# Redesigning a nanobody against single-stranded DNA-binding protein

Target, single-stranded DNA-binding protein (possibly one domain): MNTNYLENNHLVLVGKVTSDKKFSHEIYGEKFYIFDLEVPRLSGNADIIPITISERLLEKEDLEIDKKIIVEGQFRSYNSYQNERNKLVLTVFAKDVKFIENQDEEIQASKDFVSNEVTLNGYICKKPIYRQTPFGREIADLLLAVNRAYNKSDYIPCIAWGRNARFCENIEVGTEVKVVGRVQSRTYEKKYEDGTSETKVAYEVSISSLEIVKQDDDENQNDMVNEEEQKEAM

Starting nanobody: EVQLVESGGGLVQPGRSLTLSCAASGFTSSIDEMGWYRQAPGKQRELVAAIDDGSTKYADSVKGRFTISRDNAKNSIYLQMNSLRPEDTALYYCAAYTYGPDGRLYWGQGTQVTVSS

The two are predicted to dock like this:
Amino acid sequence: MNTNYLENNHLVLVGKVTSDKKFSHEIYGEKFYIFDLEVPRLSGNADIIPITISERLLEKEDLEIDKKIIVEGQFRSYNSYQNERNKLVLTVFAKDVKFIENQDEEIQASKDFVSNEVTLNGYICKKPIYRQTPFGREIADLLLAVNRAYNKSDYIPCIAWGRNARFCENIEVGTEVKVVGRVQSRTYEKKYEDGTSETKVAYEVSISSLEIVKQDDDENQNDMVNEEEQKEAM
Amino acid sequence: EVQLVESGGGLVQPGRSLTLSCAASGFTSSIDEMGWYRQAPGKQRELVAAIDDGSTKYADSVKGRFTISRDNAKNSIYLQMNSLRPEDTALYYCAAYTYGPDGRLYWGQGTQVTVSS
């Protein structure tokens, strides 16, 4: 597929359907549904990722629990008003889906795709939060603003590790970066001031590579300074 | 109730091997990191090995001899201890950490490893 080589938000997931679809919304007579996709990790864990999909992608074959599929699309965010406050909600917006019908196709998919890969090109929109865990691992929490067509933006939580986390400690808000990573889910307990608690799920990109996007200032600049600007980002 | 239960400790001769196990139960949130600490008599507790979803970390004194692994389906970690030395004698603790807003380090009771002739 050559349609996404200029796109700043591209994601491929290979996984197994684990829920029935639920009606989400309708735009101009086109119905959209949400379902859960189980995406395995090499560790034996799995991520449960919400997928938003158009009815048009289900015309030839519908979703069934345990079907294996390849989803190509974008990792998107929107604000939702819930419990008297705005909440950032994340979903995978499917642009294409392929059903894996047999073991030969499954083997071919594992050769053709990294089973959980997202590439984002966007801007640091909040100061990153750097910290070390009790086991001495370095992490940084980022929020990346990723622009779409029609003046829309997606706000994507990301986690950086190790040297990428150290790099983010002093990165300036507004810096353009390219990240490659995986979409993940994790559960946590949230306690409220009234003493109640609930189990929640966080969705995020776990970064495998992060680099600053170099800026080209002039179309015809040919001096030796530009050659030095080809150095790797920190 | 949240529990970390270690097993596999014992008395062994120098140069031999032991495998420690730790099973986690009662957690409602994702366990983000797990690892092993040890405490020898009269010394401070020290990190031995840690594992998260894709990487491991080892104390310099055990690199090349110890291997940590994780079975996420069982919420368990293992420590393979090869080429044991008398200075590895310690009480070995399993530990687990969760990243959430109420993030917390959890400890097991410990399992004794004694390396002696």
């Amino acid at each position: 597929m050559n349609t996404n080589y200029l796109e700043n938000n591209h994601l491929v997931l290979v996984g197994k359907v684990t829920s029935d679809k639920k009606f989400s919304h309708e735009i101009y007579g086109e119905k959209f549904y949400i379902f859960d996709l189980e995406v395995p990790r090499l560790s034996g864990n799995a991520d449960i990722i919400p997928i938003t999909i158009s009815e048009r992608l289900l015309e030839k074959e519908d979703l069934e629990i345990d079907k294996k599929i390849i989803v190509e699309g974008q990792f998107r965010s929107y604000n939702s008003y819930q419990n008297e406050r705005n909440k950032l909600v994340l979903t995978v917006f499917a642009k294409d889906v392929k059903f894996i019908e047999n073991q030969d196709e499954e083997i071919q998919a594992s050769k053709d795709f990294v089973s959980n890969e997202v590439t984002l090109n966007g801007y640091i929109c909040k100061k990153p939060i750097y910290r070390q865990t009790p086991f001495g691992r370095e992490i940084a929490d980022l929020l990346l603003a990723v622009n779409r067509a029609y003046n829309k933006s997606d706000y994507i939580p990301c986690i950086a590790w190790g040297r990428n986390a150290r790099f983010c400690e002093n990165i300036e808000v507004g810096t353009e970066v390219k990240v490659v990573g995986r979409v993940q889910s994790r559960t946590y307990e949230k306690k409220y001031e009234d003493g109640t608690s609930e189990t929640k799920v966080a969705y995020e990109v776990s970064i495998s590579s992060l680099e600053i996007v170099k800026q080209d200032d002039d179309e015809n600049q040919n001096d030796m300074v530009n050659e030095e600007e080809q150095k790797e980002a920190m | 109730e949240v529990q970390l239960v270690e097993s596999g400790g014992g008395l062994v001769q120098p140069g031999r091997s032991l495998t420690l196990s730790c099973a986690a139960s009662g957690f409602t949130s994702s366990i983000d990191e797990m690892g092993w600490y040890r405490q020898a008599p009269g010394k401070q507790r020290e990190l031995v090995a840690a594992i998260d979803d894709g990487s491991t970390k080892y104390a310099d004194s055990v690199k090349g001899r110890f291997t940590i692994s994780r079975d996420n389906a069982k919420n368990s970690i293992y420590l393979q201890m090869n080429s044991l030395r008398p200075e590895d004698t310690a009480l070995y603790y399993c530990a687990a950490y969760t990243y959430g807003p109420d993030g917390r380090l959890y400890w097991g009771q410990g399992t004794q490893v004694t390396v002696s002739s």

The site includes target loop residues Pro134 and Phe135, a strand running through Arg186, Thr187, Tyr188 and Glu189, and the positively charged Arg41 and Arg137. Numbering is sequential along each chain, with no antibody scheme. All structures and binding outcomes here are computed, not measured. Each trial makes swaps in the template, the best nanobody design so far.

1. What does Ser30Thr/Arg104Lys do? Ser30 in CDR1 hydrogen-bonds with target Thr187, while Arg104 in CDR3 has no consistent contact.

Prediction: Computed binding goes up, and this variant becomes the template. Thr30 keeps the hydrogen bonds and also rests against target Arg186; Lys104 remains unengaged. Threonine's extra methyl group plausibly adds packing while preserving the hydroxyl, though neither swap is tested alone.

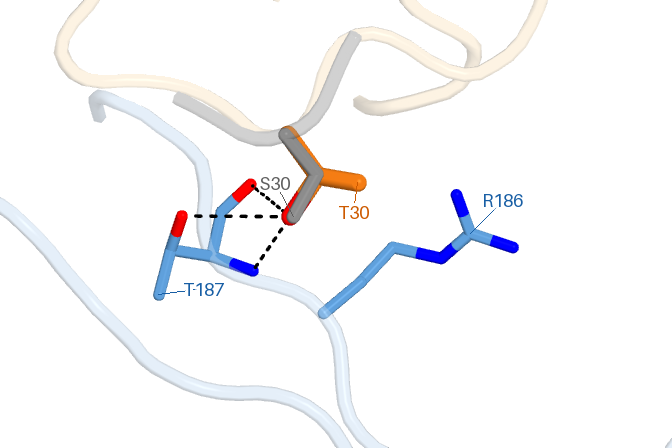
Ser30Thr beside target Arg186 and Thr187, with the old side chain gray, the new one orange and target residues blue. In every panel, a dashed line is a polar contact in that particular model; the text goes by what most predictions agree on, which may be fewer bonds.

2. How does Tyr99Arg fare? Tyr99 in CDR3 lies against target Thr133, Trp161 and Arg186, and its backbone hydrogen-bonds to Arg131.

Prediction: A large predicted loss leaves the template unchanged. No reliable binding arrangement emerges, so there are no contacts to explain it. Trading an aromatic ring for a positive charge near target arginines may be costly in this particular sequence background.

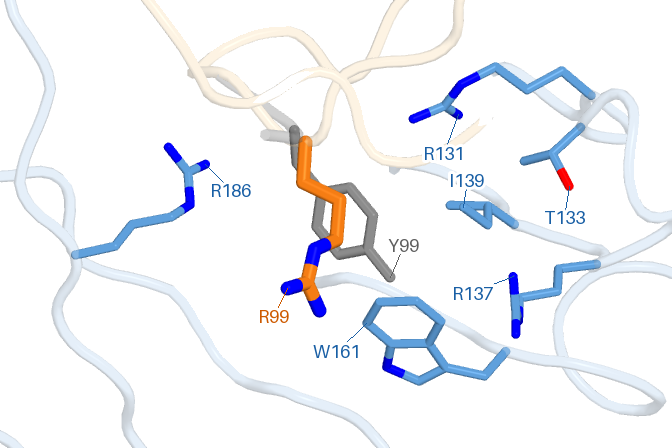
Tyr99Arg with target Arg131, Thr133, Trp161 and Arg186.

3. What follows from Gly35Tyr/Leu105Phe? Gly35 in CDR1 grazes target Phe135, and Leu105 in CDR3 sits against target Pro134 and Phe135.

Prediction: Predicted affinity falls sharply, and the template stays. The variant cannot be placed with confidence. Two new rings may crowd the space around target Phe135, particularly where glycine had no side chain, but their effects cannot be separated.

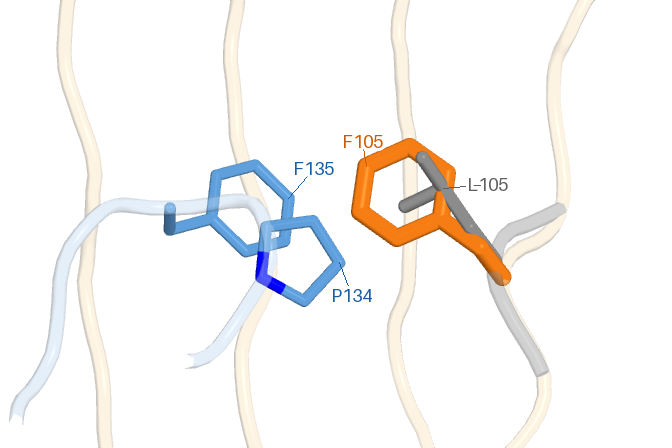
Leu105Phe, laid onto the earlier design's pose, with target Pro134 and Phe135.

4. How does Ser29Asn/Asp53Phe/Ala95Val compare? Ser29 in CDR1 hydrogen-bonds to the target's Glu189 backbone. Asp53 in CDR2 forms a salt bridge with target Arg41 and hydrogen bonds with Ser43 and Asn45. Ala95 in CDR3 meets target Phe135.

Prediction: The variant badly underperforms in silico and is dropped. Its position on the target is uncertain. Phenylalanine cannot reproduce aspartate's polar interactions, a likely cost, although the other swaps may contribute.

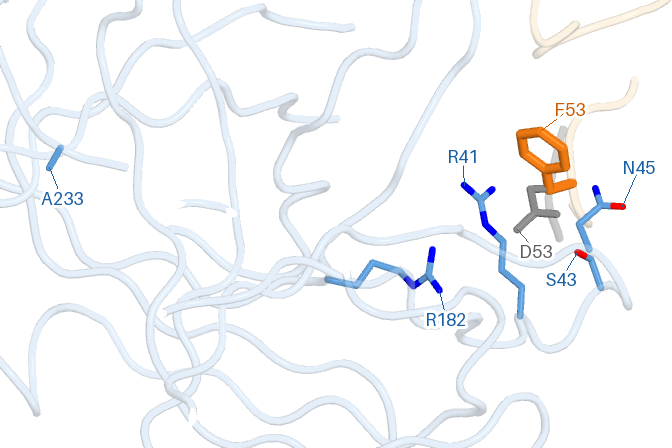
Asp53Phe with target Arg41, Ser43, Asn45 and Arg182.

5. What happens with Thr30Asn/Asp53Glu? Binder Thr30 engages target Arg186 and Thr187, while binder Asp53 bonds with target Arg41, Ser43 and Asn45.

Prediction: Computed binding goes down, so the template stands. Glu53 keeps the links to target Arg41 and Ser43 but loses Asn45, and Asn30 only brushes target Ser185. Binder Glu33 and Pro101 also lose, respectively, a salt bridge to target Arg137 and packing against Tyr188. Losing the backbone pairing with target Thr187 is a plausible cause, though it is not isolated.

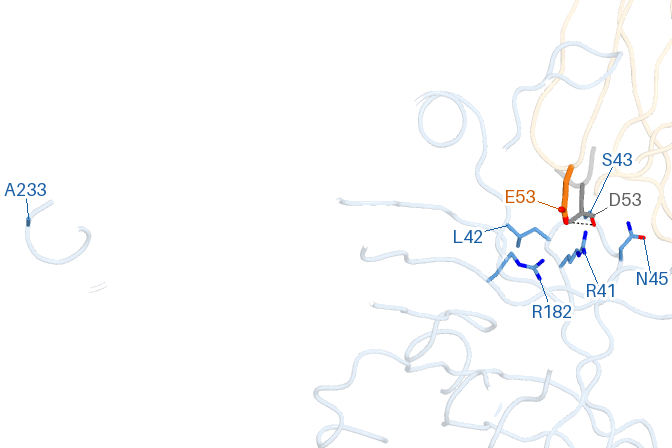
Asp53Glu with target Arg41, Ser43, Asn45 and Arg182.

6. What is the effect of Ser29Val? This CDR1 serine hydrogen-bonds to the backbone of target Glu189.

Prediction: Predicted affinity holds about level, and the template is kept. Val29 lies along target Thr187, Tyr188 and Glu189, but binder Thr28 and Thr30 give up some hydrogen bonding to Thr187, and binder Lys104 nears the like-charged target Lys191. Added packing appears to offset the polar costs.

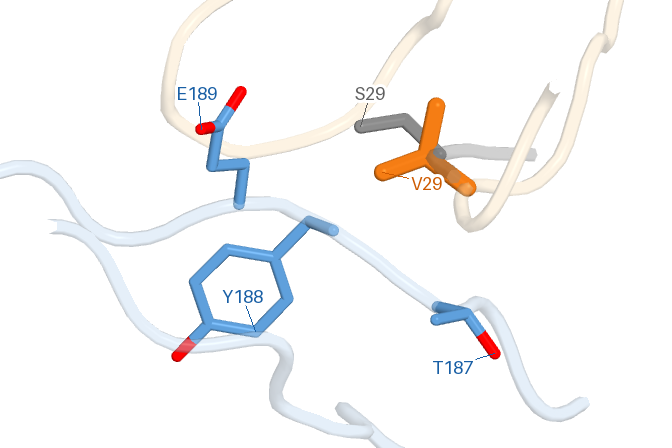
Ser29Val with target Thr187, Tyr188 and Glu189.

7. Where does Ser29Gly/Tyr97Gly/Tyr99Ser lead? Ser29 bonds to the target's Glu189 backbone. In CDR3, Tyr97 covers target Thr133, Pro134 and Phe135, and Tyr99 contacts target Arg131, Thr133, Trp161 and Arg186.

Prediction: The result is a predicted loss, and the swaps are discarded. All three new residues make only glancing contact. Binder Asp32 and Glu33 lose their salt bridges to target Arg186 and Arg137. Removing two rings probably strips away packing that also steadies neighboring contacts, though no single swap can be blamed.

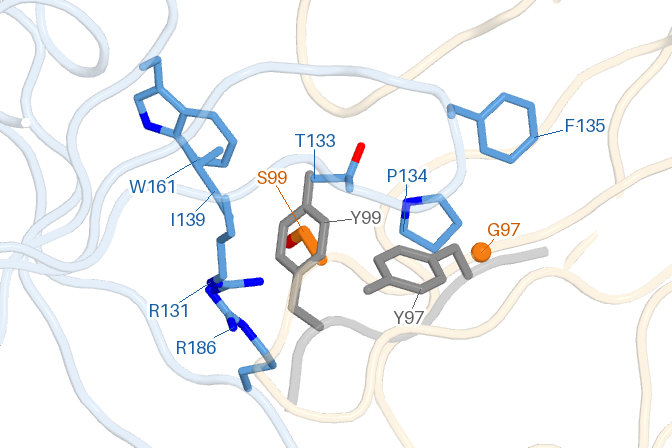
Tyr97Gly/Tyr99Ser with target Thr133, Pro134, Phe135, Trp161 and Arg186.

8. What comes of Ser29Tyr/Asp32Glu/Tyr97Leu? Ser29 bonds to target Glu189, Asp32 in CDR1 forms a salt bridge with target Arg186, and Tyr97 covers target Thr133 through Phe135.

Prediction: Computed binding goes down steeply, leaving the template in place. No dependable complex is obtained. A bulky ring by the strand, a longer acid or the loss of a flat face against target Pro134 could each disturb the fit.

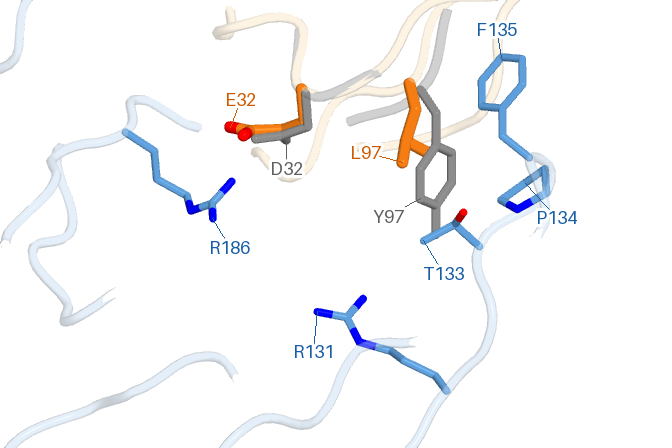
Asp32Glu/Tyr97Leu, laid onto the earlier design's pose, with target Thr133, Pro134, Phe135 and Arg186.

9. What does Asp102Asn do? Asp102 in CDR3 hydrogen-bonds to the backbone of target Glu189 while sitting near that residue's negative charge.

Prediction: Computed binding is essentially unchanged, and the swap is not kept. Asn102 has no persistent contact. Binder Tyr99 gains packing against target Ile139, while binder Pro101 loses it against target Tyr188. Relief of repulsion may roughly balance the lost hydrogen bond.

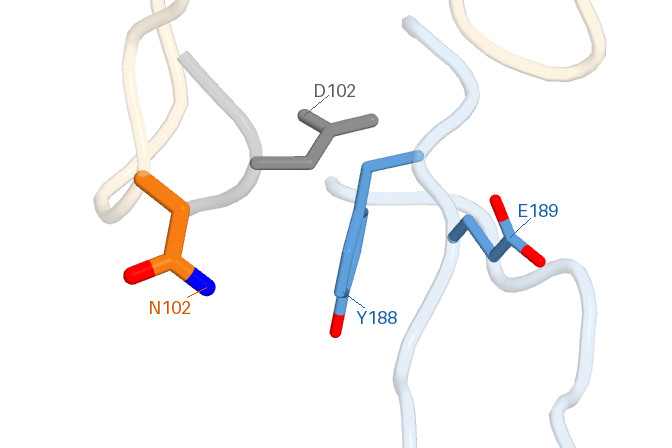
Asp102Asn with target Tyr188 and Glu189.

10. How does Tyr99Arg/Leu105Tyr fare? Tyr99 contacts target Arg131, Thr133, Trp161 and Arg186, and Leu105 rests against target Pro134 and Phe135.

Prediction: The variant roughly ties in silico, so the template remains. Arg99 forms a salt bridge with target Glu204 and lies against Ile159 and Arg186, close to the positive charges of Arg131 and Arg186. Tyr105 keeps leucine's contacts. Since Tyr99Arg alone gave a large predicted loss, Tyr105 appears to compensate, though the contacts do not show how.

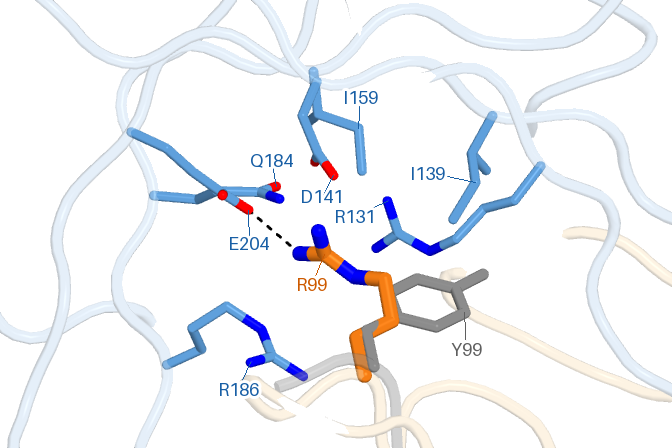
Tyr99Arg with target Arg131, Ile159, Arg186 and Glu204.

11. What results from Ser29Asn/Gly35Arg/Pro101Ser? Ser29 bonds to target Glu189, Gly35 just reaches target Phe135, and Pro101 in CDR3 leans on target Tyr188.

Prediction: The predicted loss is large, and nothing carries forward. The binding geometry is unresolved. As in trial 3, a large residue replaces Gly35, which suggests crowding. However, Ser29Asn also featured in trial 4, and removing proline could loosen CDR3.

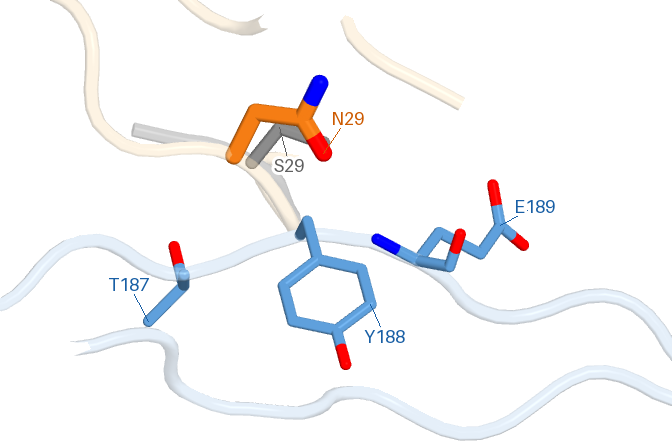
Ser29Asn with target Thr187, Tyr188 and Glu189.

12. How does Ser55Ile/Tyr99Arg/Asp102Asn compare? Ser55 in CDR2 skims target Arg137 and Lys231, Tyr99 contacts target Arg131, Thr133, Trp161 and Arg186, and Asp102 bonds to the like-charged target Glu189.

Prediction: Predicted affinity rises, and all three swaps enter the template. Ile55 meets target Gln230. Arg99 pairs with target Glu204, lies against Ile159 and Arg186, and hydrogen-bonds through its backbone to Arg186 despite their like charges. Asn102 holds the target's Glu189 backbone without repulsion. Together these gains seem to outweigh binder Glu33 losing its salt bridge to target Arg137.

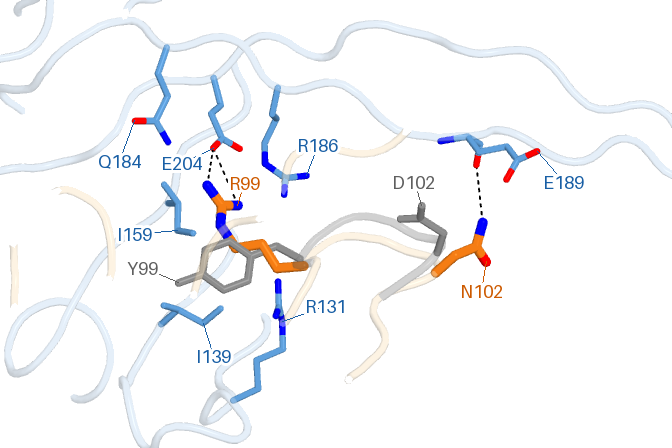
Tyr99Arg/Asp102Asn with target Ile159, Arg186, Glu189 and Glu204.

13. What happens with Ser29Val/Arg99Tyr? Ser29 still bonds to target Glu189, and Arg99 engages target Ile159, Arg186 and Glu204.

Prediction: This variant underperforms in silico and is set aside. Val29 lies along target Thr187 through Glu189, and Tyr99 returns to target Thr133 and Trp161. Ser29Val was neutral on the earlier template, so losing the salt bridge to target Glu204 is the likelier cause. The preferred residue at binder position 99 seems to depend on the surrounding sequence.

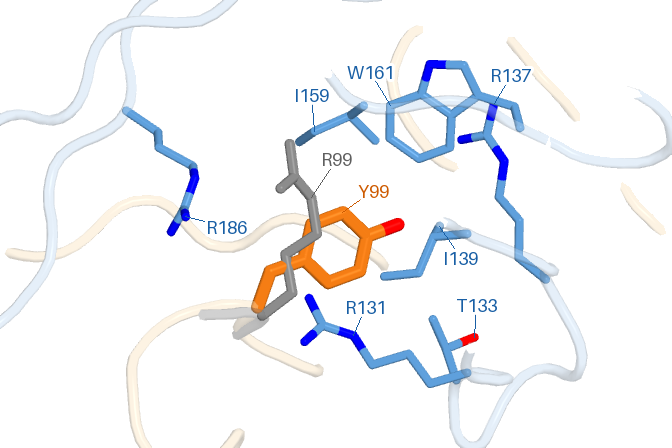
Arg99Tyr with target Thr133, Ile159, Trp161 and Arg186.

14. What is the effect of Met34Trp? Met34 in CDR1 makes only light contact with target Phe135.

Prediction: Predicted affinity falls steeply, and the template keeps methionine. The nanobody shifts, with Trp34 merely grazing target Pro134. Binder Glu33 and Tyr37 gain contacts around that loop, but binder Thr30 loses its packing against target Arg186 and backbone pairing with Thr187. Position 34 usually faces the nanobody's core, so tryptophan may push CDR1 out of place.

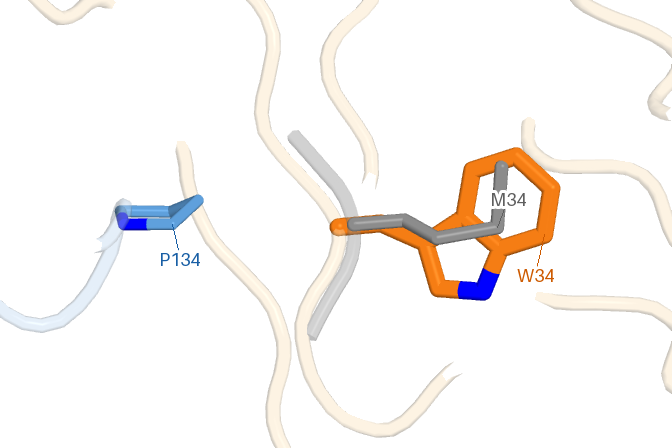
Met34Trp with target Pro134, the old binder laid onto the new pose.

15. What does Lys57Arg do? Lys57 in CDR2 hydrogen-bonds to the backbone of target Phe135.

Prediction: A predicted gain makes this the template. Arg57 keeps the hydrogen bond and adds packing against target Gly136, while binder Glu33 loses packing against target Arg137. The flat guanidinium group probably suits the exposed backbone at glycine.

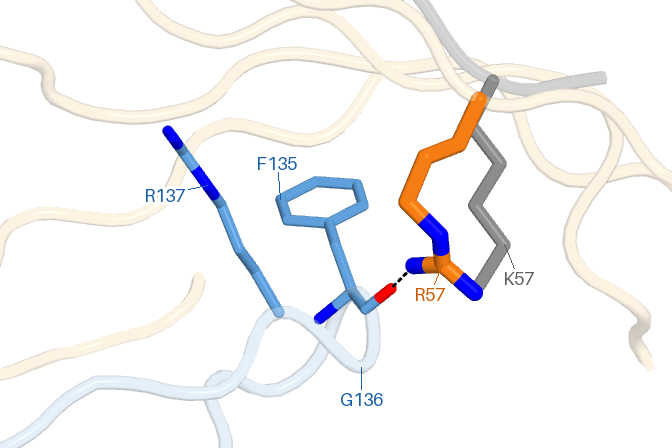
Lys57Arg with target Phe135, Gly136 and Arg137.

The best design carries Ser30Thr/Ser55Ile/Lys57Arg/Tyr99Arg/Asp102Asn/Arg104Lys. It far outperforms the starting nanobody in silico, with moderate confidence in its modelled interface.

Final sequence: EVQLVESGGGLVQPGRSLTLSCAASGFTSTIDEMGWYRQAPGKQRELVAAIDDGITRYADSVKGRFTISRDNAKNSIYLQMNSLRPEDTALYYCAAYTRGPNGKLYWGQGTQVTVSS

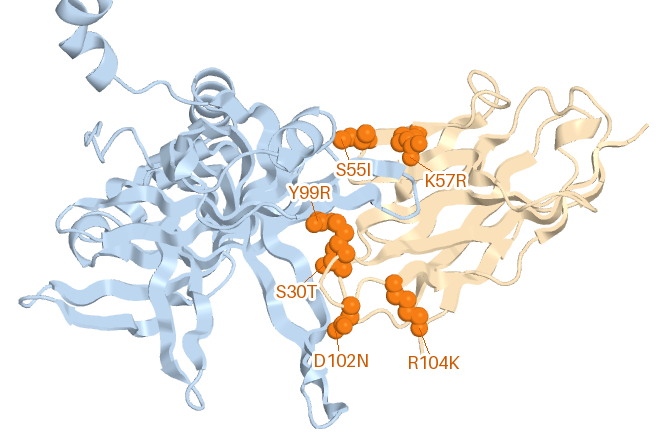
The whole final complex, with the target pale blue, the binder pale orange and side chains that differ from the start as orange spheres.

The predictions favor a binder that surrounds target Phe135 with aromatic and nonpolar side chains: Tyr37, Leu47, Ala50, Ala95, Tyr97 and Leu105. Binder Glu33 and Arg57 add hydrogen bonds around that loop. A second anchor pairs binder Thr30 with the backbone of target Thr187, where a small hydroxyl-bearing residue appears to fit. Short acids at binder positions 32, 52 and 53 meet target Arg186, Arg137 and the pair Arg41 and Arg182, respectively. Binder Arg99 can reach target Glu204, but is favored only in combination, here with Ile55 and Asn102.

The predictions disfavor tryptophan at binder position 34 and Tyr99Arg on its own. Less certainly, because these swaps came in groups, they argue against bulky residues at 35, replacing Asp53, removing the ring at 97, or pulling residue 30 away from the target strand.